Student: How does an antibody grip a site where small nonpolar side chains and aromatic rings lie among acidic groups? The target is a cytoplasmic protein, or possibly one domain of it: MQTFLPHASFAASAAVLDPRRLGKQRVEALQVLRAITVPDYGWRHHPAAKMWRGYVPALTAYSLAVTDAWIEAGYADTVRPQLLAFAPEVDGVAQADLELPPWIGDEAVHRSHRSNLVRKDPEFYGPLFPEVPPDLPYVWPPATR

The starting binder is an antibody Fv: VH: QVQLQESGPGLVKPSETLSLTCTVSGFSVSDAILHWVRQAPGKGLEWLGVIYPDGKTNYNTPFTSRLTISVDTSKNQFSLKLSSVTAADTAVYYCARTIGITILHWGQGTLVTVSS VL: EIVLTQSPDFQSVTPKEKVTITCRASQSVSDRLHWYQQKPDQSPKLLIKHANELASGIPSRFSGSGSGTDFTLTINSLEAEDAATYYCQQNYSSPYTFGQGTKLEIK

Modelled complex:
């Protein structure tokens, strides 16, 4: 379970994901949203949940960015209403106007995500991120709240 | 309401620099994967290059020494500069945007003629 | 660089006929092969992505098949509006390349 952010921008990150990652990311972002909002959810202690805890509007905006890229690519979607229900106020709001987790923009985090994408599909992501080795561990900073 | 629109001079003299701008709406150039593609009159499509959200570029091999693709975030535009042009560079030039790893959105194209 | 070779270069066809266009890659492109339609004086339009996935808004008479090096675009019942030039395109390896094109005309 991961929220892929090869870039600090949610829209830019969604734009570079291959269709398999893009499609899965919609569902995984929904799982992280549940993990930080539903008291008995099984993944509430997962590192991905810790990265976003206290930032439901930001994570919702991320999940809409990946879902909107998926829809714009011509794929069917039934998840968008469920995602939006977590924070309806973020629909159409620019990322610059949102309160973001402090690790957004931390190169160590984003570089670790690019490295893992290169590992998952080196033929697709290698040319996109040629400076990044395929073997870096994920960096999992908490939201510091 | 995604739109891409090419603009620039329709006539360029040999040995000069061809300079084109693509103005976009419905998305930010800094968040997109953007291409230039050209088509010589009566010929096929030729991919020139791409720029990614992090500013990295990949150029088609024959153009690596002559081509520059860049973005202007403040104007929501990206551009093509092709130096040292010849008559072989006469073509319709398209700007385009990738969605879901395929090129989906195209500008209408602009003809550039290289002639004395 | 990956060369895409289309066949035929040109075909004159009767409405309602089945049309088959082939694209052969000089090396494997997996499923990263896409098809575009271009009508005269228009921009290219995506028809088929990932070898066999119909793009949004494209009529079901269009289909694609293949993987690796050999790919086919099929139009099952040609309509007059399908007169155009068709290009295959690969994004498996940079530089990205197009086939030379296949022009279809209506008899």
């Amino acid at each position: 379970m991961q929220t892929f952010l090869p870039h600090a921008s949610f829209a830019a990150s969604a734009a570079v994901l291959d269709p398999r990652r893009l499609g899965k990311q919609r569902v995984e972002a929904l799982q992280v949203l549940r993990a930080i909002t539903v008291p008995d959810y099984g993944w509430r202690h997962h590192p991905a949940a810790k990265m976003w805890r206290g930032y439901v509007p930001a994570l919702t905006a991320y999940s809409l960015a990946v879902t909107d890229a998926w829809i714009e690519a011509g794929y069917a979607d039934t998840v968008r209403p469920q995602l939006l229900a977590f924070a309806p106020e973020v629909d159409g709001v620019a990322q610059a106007d949102l309160e973001l987790p402090p690790w957004i923009g931390d190169e160590a985090v984003h570089r670790s995500h690019r490295s893992n994408l290169v590992r998952k599909d080196p033929e697709f992501y290698g040319p996109l991120f040629p400076e990044v080795p395929p073997d870096l561990p994920y960096v999992w900073p908490p939201a510091t709240r | 309401q995604v739109q891409l629109q090419e603009s620039g001079p329709g006539l360029v003299k040999p040995s000069e620099t061809l300079s084109l701008t693509c103005t976009v709406s419905g998305f930010s150039v800094s968040d997109a994967i953007l291409h230039w593609v050209r088509q010589a009159p009566g010929k096929g499509l030729e991919w020139l290059g791409v720029i990614y959200p992090d500013g990295k570029t990949n150029y088609n091999t024959p153009f690596t020494s002559r081509l520059t693709i860049s973005v202007d975030t403040s104007k929501n535009q990206f551009s093509l500069k092709l130096s040292s042009v010849t008559a072989a560079d006469t073509a319709v030039y398209y700007c385009a945007r990738t969605i879901g790893i395929t090129i989906l959105h195209w500008g209408q194209g602009t003809l550039v003629t290289v002639s004395s | 660089e990956i060369v895409l070779t289309q066949s035929p270069d040109f075909q004159s066809v009767t409405p309602k006929e089945k049309v088959t266009i082939t694209c052969r890659a000089s090396q494997s492109v997996s499923d990263r092969l896409h098809w575009y339609q271009q009508k005269p004086d228009q921009s290219p339009k995506l028809l088929i992505k990932h070898a066999n996935e119909l793009a949004s808004g494209i009529p079901s008479r269009f289909s694609g098949s293949g993987s690796g090096t050999d790919f086919t675009l099929t139009i099952n019942s040609l309509e007059a509006e399908d007169a155009a030039t068709y290009y295959c395109q690969q994004n498996y390896s940079s530089p990205y390349t197009f086939g030379q094109g296949t022009k279809l005309e209506i008899k």

Tutor: It has to cover the nonpolar surface while compensating any polar groups it takes away from water. The structures and binding outcomes here are all computed, not measured. HC and LC mark the binder's heavy and light chains, each numbered sequentially.

Student: HC K56, in CDR-H2, rests against target P130 and forms a salt bridge with E131. What's the binding outcome of K56Y?

Tutor: A large predicted reduction, with no reliable placement of the binder. A rigid ring may fit poorly beside this target loop.

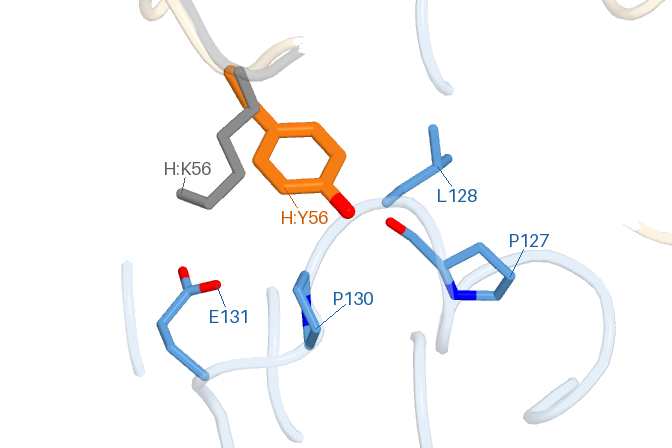
HC K56Y overlaid on the earlier pose near target P127, L128, P130 and E131, with the old side chain gray, the new orange and target residues blue. In every panel, a dashed line is a polar contact in that particular model; the text follows the consensus of the predictions, so the two can differ.

Student: HC D31, in CDR-H1, hydrogen-bonds to target S9 and touches A11 and A12. What happens to binding with D31P?

Tutor: It is predicted to deteriorate sharply, leaving the pose uncertain. Proline cannot make that side-chain hydrogen bond and may also distort the loop.

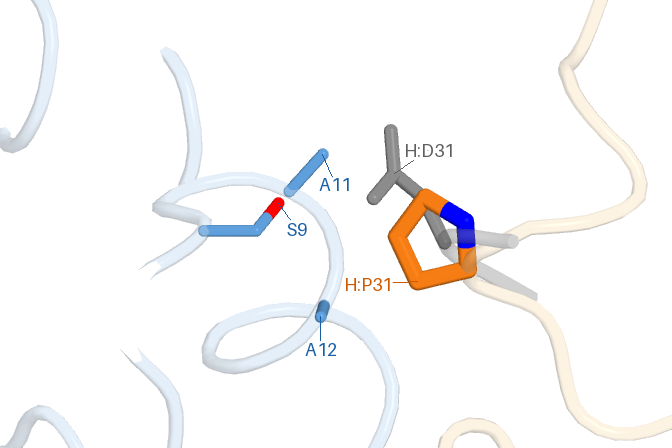
HC D31P beside target S9, A11 and A12.

Student: LC R32, in CDR-L1, pairs with target D121 and lies against F124. Is binding enhanced by R32S?

Tutor: No, predicted binding is greatly diminished, and no clear complex emerges. Serine is uncharged and probably too short to replace either contact.

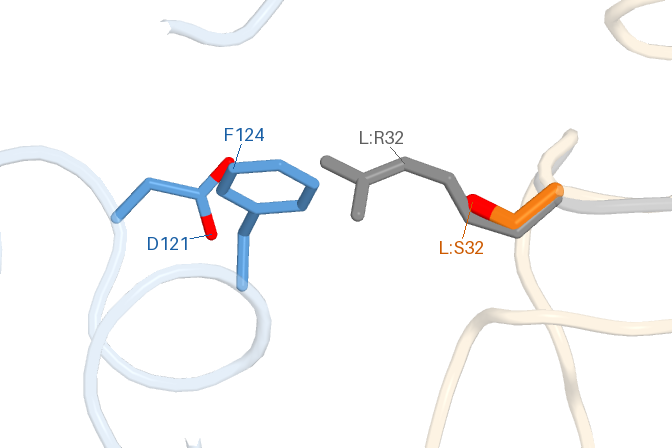
LC R32S overlaid on the earlier pose near target D121 and F124.

Student: LC K49, a framework residue, hydrogen-bonds to the backbone of target A73 and leans on Y75. What's the outcome of K49F?

Tutor: A large reduction in modelled binding, without a dependable pose. Phenylalanine cannot donate that hydrogen bond, which may be the cost.

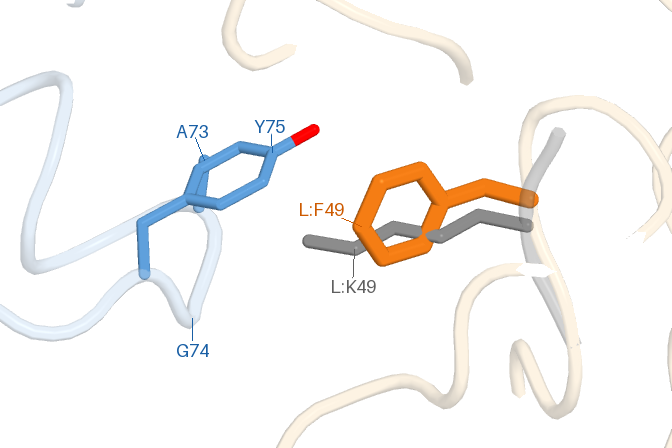
LC K49F beside target A73, G74 and Y75.

Student: What happens when that same lysine, contacting target A73 and Y75, becomes tyrosine in LC K49Y?

Tutor: Predicted binding again falls steeply, and the placement is unresolved. Both rings fare badly, suggesting that this spot prefers a flexible, positively charged donor.

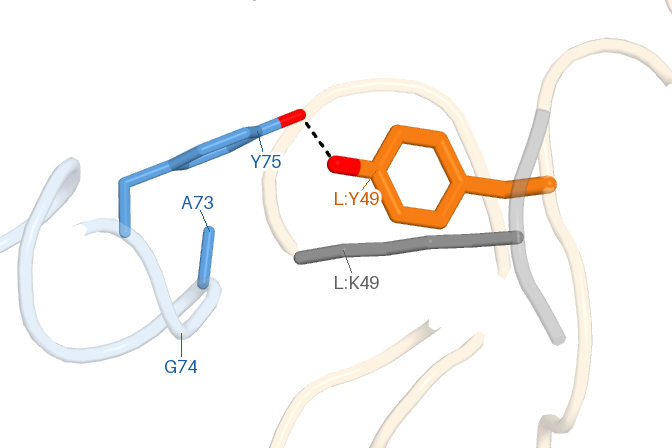
LC K49Y beside target A73, G74 and Y75.

Student: HC L104, in CDR-H3, only grazes target E72. Does L104P enhance binding?

Tutor: No, it is predicted to be much weaker, with no settled pose. So slight a contact doesn't explain that; proline may disturb the loop's shape.

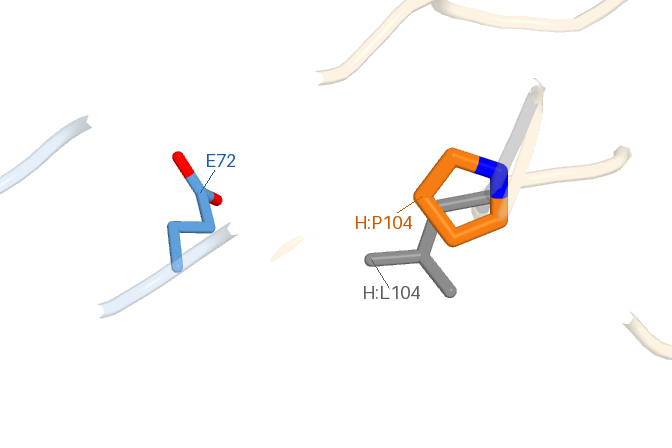
HC L104P overlaid on the earlier pose near target E72.

Student: LC Y92, in CDR-L3, touches target E123 and hydrogen-bonds to it. What's the outcome of Y92K?

Tutor: A predicted improvement, and this mutant becomes the working design. Lysine forms a salt bridge with E123, so an opposite charge seems to suit that carboxylate better than a neutral hydroxyl.

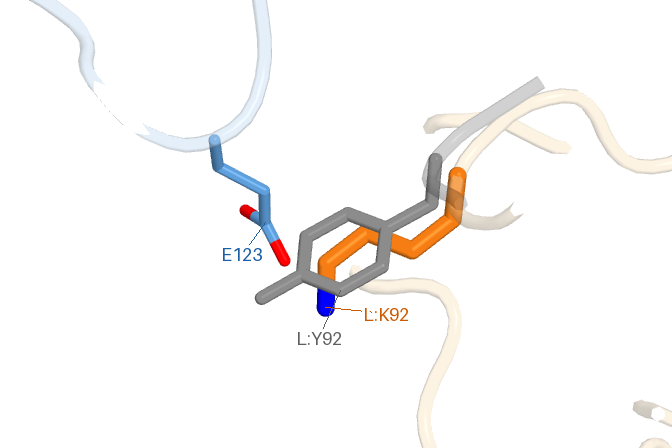
LC Y92K beside target E123.

Student: In this working design, HC K56 still touches target P130 but lacks the E131 salt bridge. What happens with K56N?

Tutor: Binding is expected to improve, so the substitution stays. Asparagine keeps the P130 contact and hydrogen-bonds to the backbone of target P127, as HC N58 now does too. A compact amide probably fits against this backbone better than lysine or tyrosine.

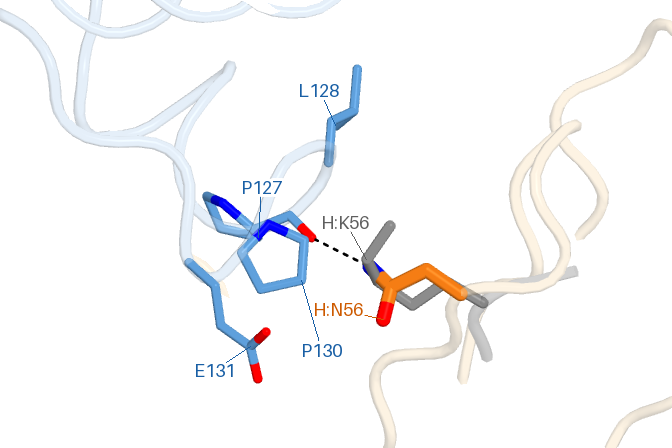
HC K56N beside target P127, L128, P130 and E131.

Student: HC N56 holds those contacts, and HC I101, in CDR-H3, lies against target D18, P19 and F124. HC S30 and LC S56 just brush target A12 and G74, respectively. Is binding enhanced by combining HC S30A, N56Y and I101M with LC S56I?

Tutor: No, it is greatly diminished in the prediction, with no trustworthy pose, and none is kept. Tyrosine at HC 56 is a suspect, given its earlier showing, but the four effects can't be separated.

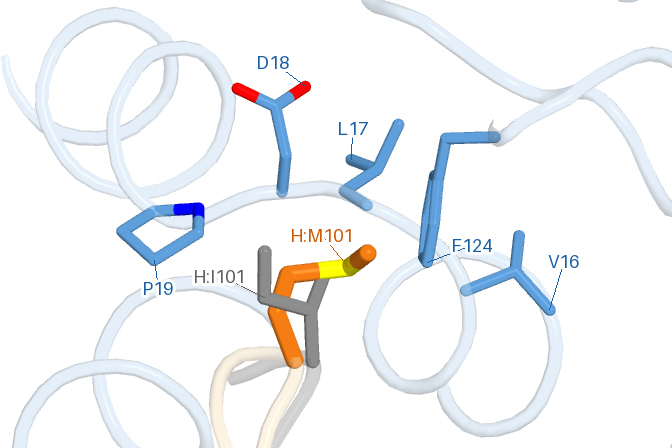
HC I101M overlaid on the earlier pose near target V16, L17, D18, P19 and F124.

Student: HC I99, in CDR-H3, sits against target E72 and A73. What's the outcome of I99V?

Tutor: An improvement in computed binding, and it carries forward. Valine touches the same residues, so the contacts don't explain the gain. Perhaps the smaller side chain sits more easily against this helix.

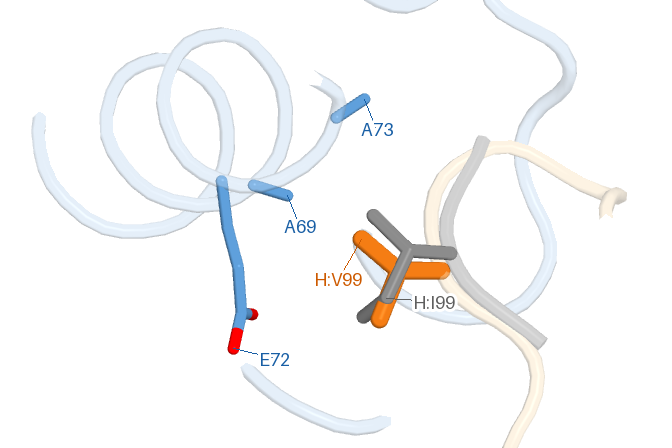
HC I99V beside target A69, E72 and A73.

Student: HC N58 bonds to the backbone of target P127, and LC E53 touches and hydrogen-bonds to target Y75. LC S56 and S93 skim target G74 and E123, respectively. What happens with HC N58E plus LC E53R, S56V and S93R?

Tutor: Modelled binding deteriorates badly and the arrangement becomes uncertain, so the working design stands. Replacing two hydrogen-bonding residues could be responsible, though no single substitution can be blamed.

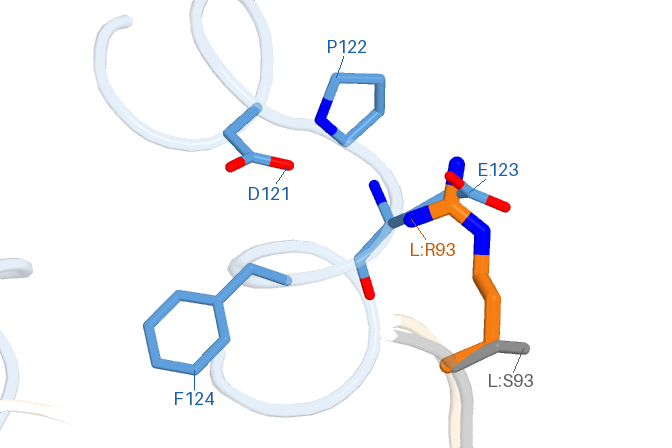
LC S93R overlaid on the earlier pose near target D121, P122, E123 and F124.

Student: HC V99 contacts target E72 and A73. Is binding enhanced by V99W?

Tutor: No, it is predicted to drop drastically, with no convincing pose. Valine ranks above isoleucine and far above tryptophan, which suggests little room here.

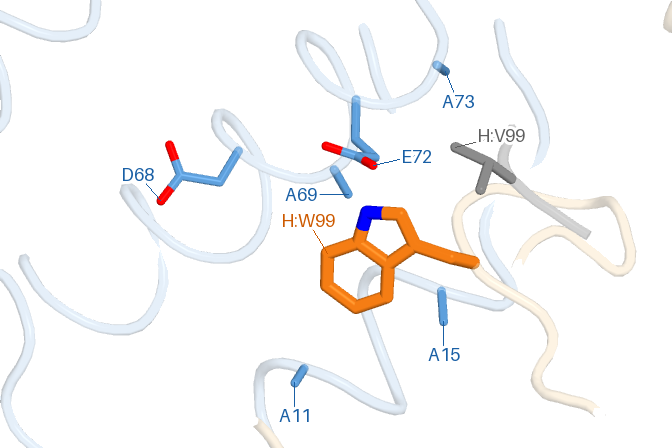
HC V99W among target A11, A15, D68, A69, E72 and A73.

Student: HC I101 still meets target D18, P19 and F124. What's the outcome of I101V?

Tutor: A predicted reduction, so isoleucine stays. Valine reaches the same three residues, while LC E53 stops nestling against target Y75. Those contacts offer no clear explanation.

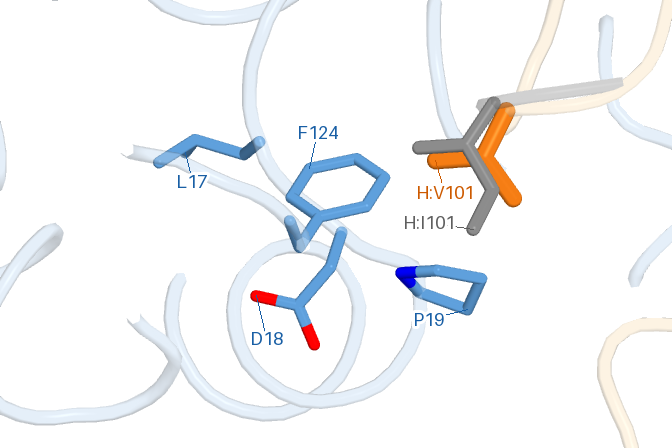
HC I101V beside target L17, D18, P19 and F124.

Student: LC E53, in CDR-L2, both rests on target Y75 and hydrogen-bonds to it. What happens with E53V?

Tutor: Binding is expected to deteriorate, and the mutant is set aside. Valine makes no lasting target contact. LC H50 picks up a hydrogen bond to Y75, but apparently doesn't make up for the glutamate.

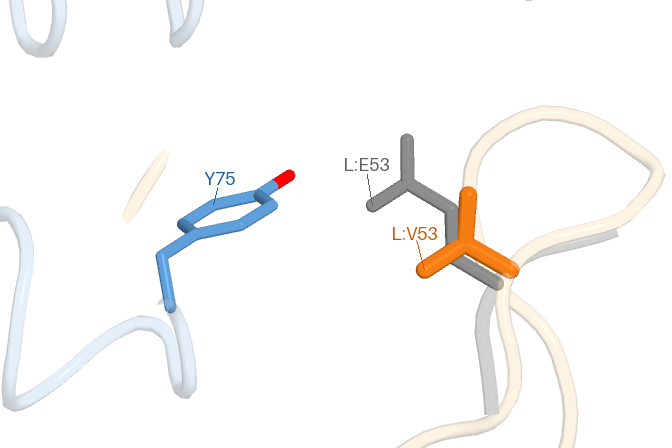
LC E53V beside target Y75.

Student: In CDR-H3, HC G100 scarcely reaches target P19 and A73, while HC I101 contacts target D18, P19 and F124. Do G100A and I101G together enhance binding?

Tutor: Yes, predicted binding is enhanced, and both join the working design. Alanine lightly touches target L17, P19, L22 and A73, glycine only grazes F124, and LC E53 loses its packing against target Y75. Less packing hardly explains a gain. Moving the glycine may let the loop settle differently, but neither substitution is tested alone.

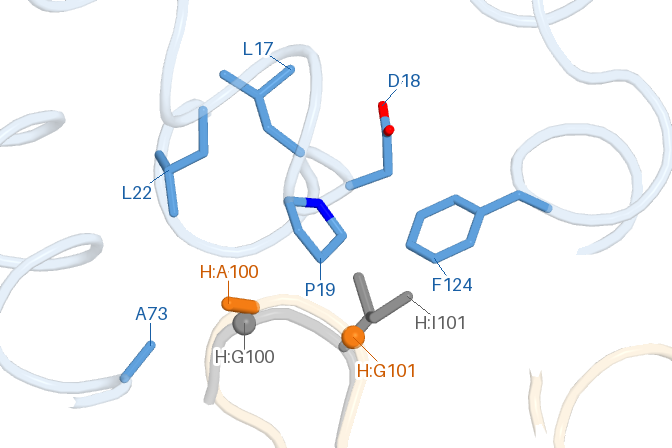
HC G100A and I101G among target L17, D18, P19, L22, A73 and F124.

Student: HC I33, in CDR-H1, touches target V16, and HC R97, in CDR-H3, forms a salt bridge with target E72. HC T98 and LC S30 have no consistent target contact. What's the outcome of HC I33V, R97K and T98A with LC S30D?

Tutor: A predicted improvement, and all four are kept. HC V33 and K97 preserve the old contacts, and the other two still make none. Elsewhere, HC N56 adds a hydrogen bond to the backbone of target L128, HC A100 settles against target P19, and HC H105 trades packing for a hydrogen bond with target E72. The interface may seat better overall, but the credit belongs to the group.

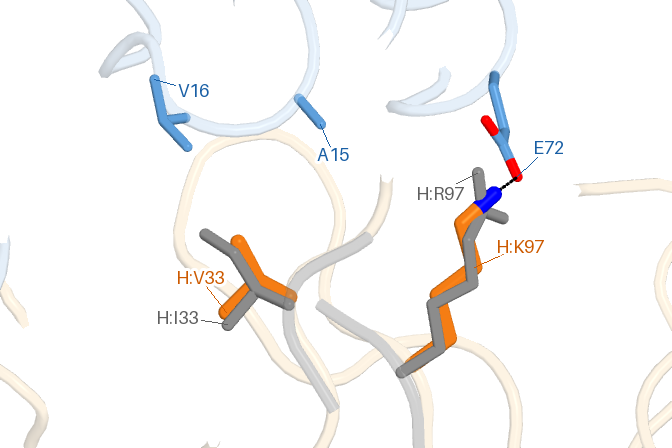
HC I33V and R97K near target A15, V16 and E72.

Student: HC V33 rests on target V16. What happens with V33W?

Tutor: Computed binding deteriorates sharply, so valine remains. Tryptophan touches target V16, F124 and L128 and hydrogen-bonds to the A15 backbone. However, HC N56 and N58 lose their bonds to target P127, and LC E53 loses the packing on target Y75 that it had regained. The ring probably wins local contacts by displacing other parts of the interface.

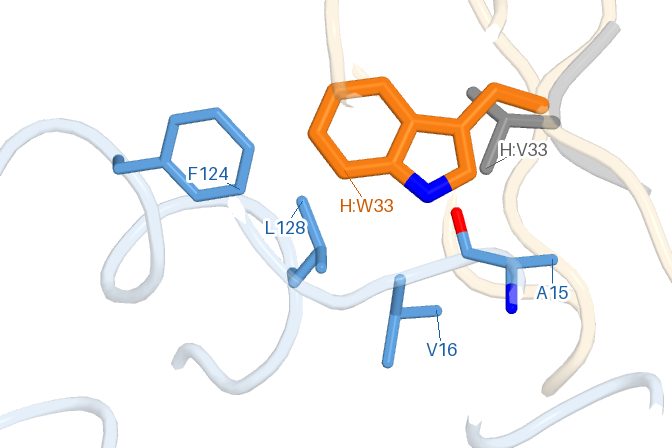
HC V33W among target A15, V16, F124 and L128.

Student: Which design is best overall?

Tutor: The one carrying HC I33V, K56N, R97K, T98A, I99V, G100A and I101G, with LC S30D and Y92K. Its predicted binding is far better than the start's, and its interface is modelled with confidence. Its sequence is: VH: QVQLQESGPGLVKPSETLSLTCTVSGFSVSDAVLHWVRQAPGKGLEWLGVIYPDGNTNYNTPFTSRLTISVDTSKNQFSLKLSSVTAADTAVYYCAKAVAGTILHWGQGTLVTVSS VL: EIVLTQSPDFQSVTPKEKVTITCRASQSVDDRLHWYQQKPDQSPKLLIKHANELASGIPSRFSGSGSGTDFTLTINSLEAEDAATYYCQQNKSSPYTFGQGTKLEIK

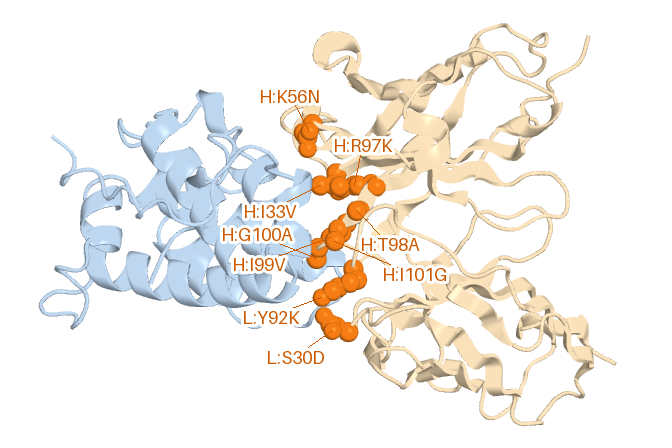
The whole final complex, with the target pale blue, the binder pale orange and side chains that differ from the start as orange spheres.

Student: So what does this target want from a binder?

Tutor: The predictions favor positive charges facing its acids: LC R32 at target D121, LC K92 at target E123 and HC K97 at target E72. They also favor polar side chains placed for hydrogen bonds: HC D31 at target S9, HC N56 and N58 along the backbone around target P127, LC K49 at the backbone of target A73, and LC E53 at target Y75.

Against the helices, they favor compact nonpolar residues: valine at HC 99 and, with support only from combined substitutions, valine at HC 33 and alanine at HC 100 followed by glycine. HC Y52, P53 and D54 also contact the target, though no mutant tests them.

They disfavor tryptophan at HC 33 or 99, tyrosine at HC 56, aromatic rings at LC 49, proline at HC 31 or 104, and short uncharged replacements for LC R32 or E53.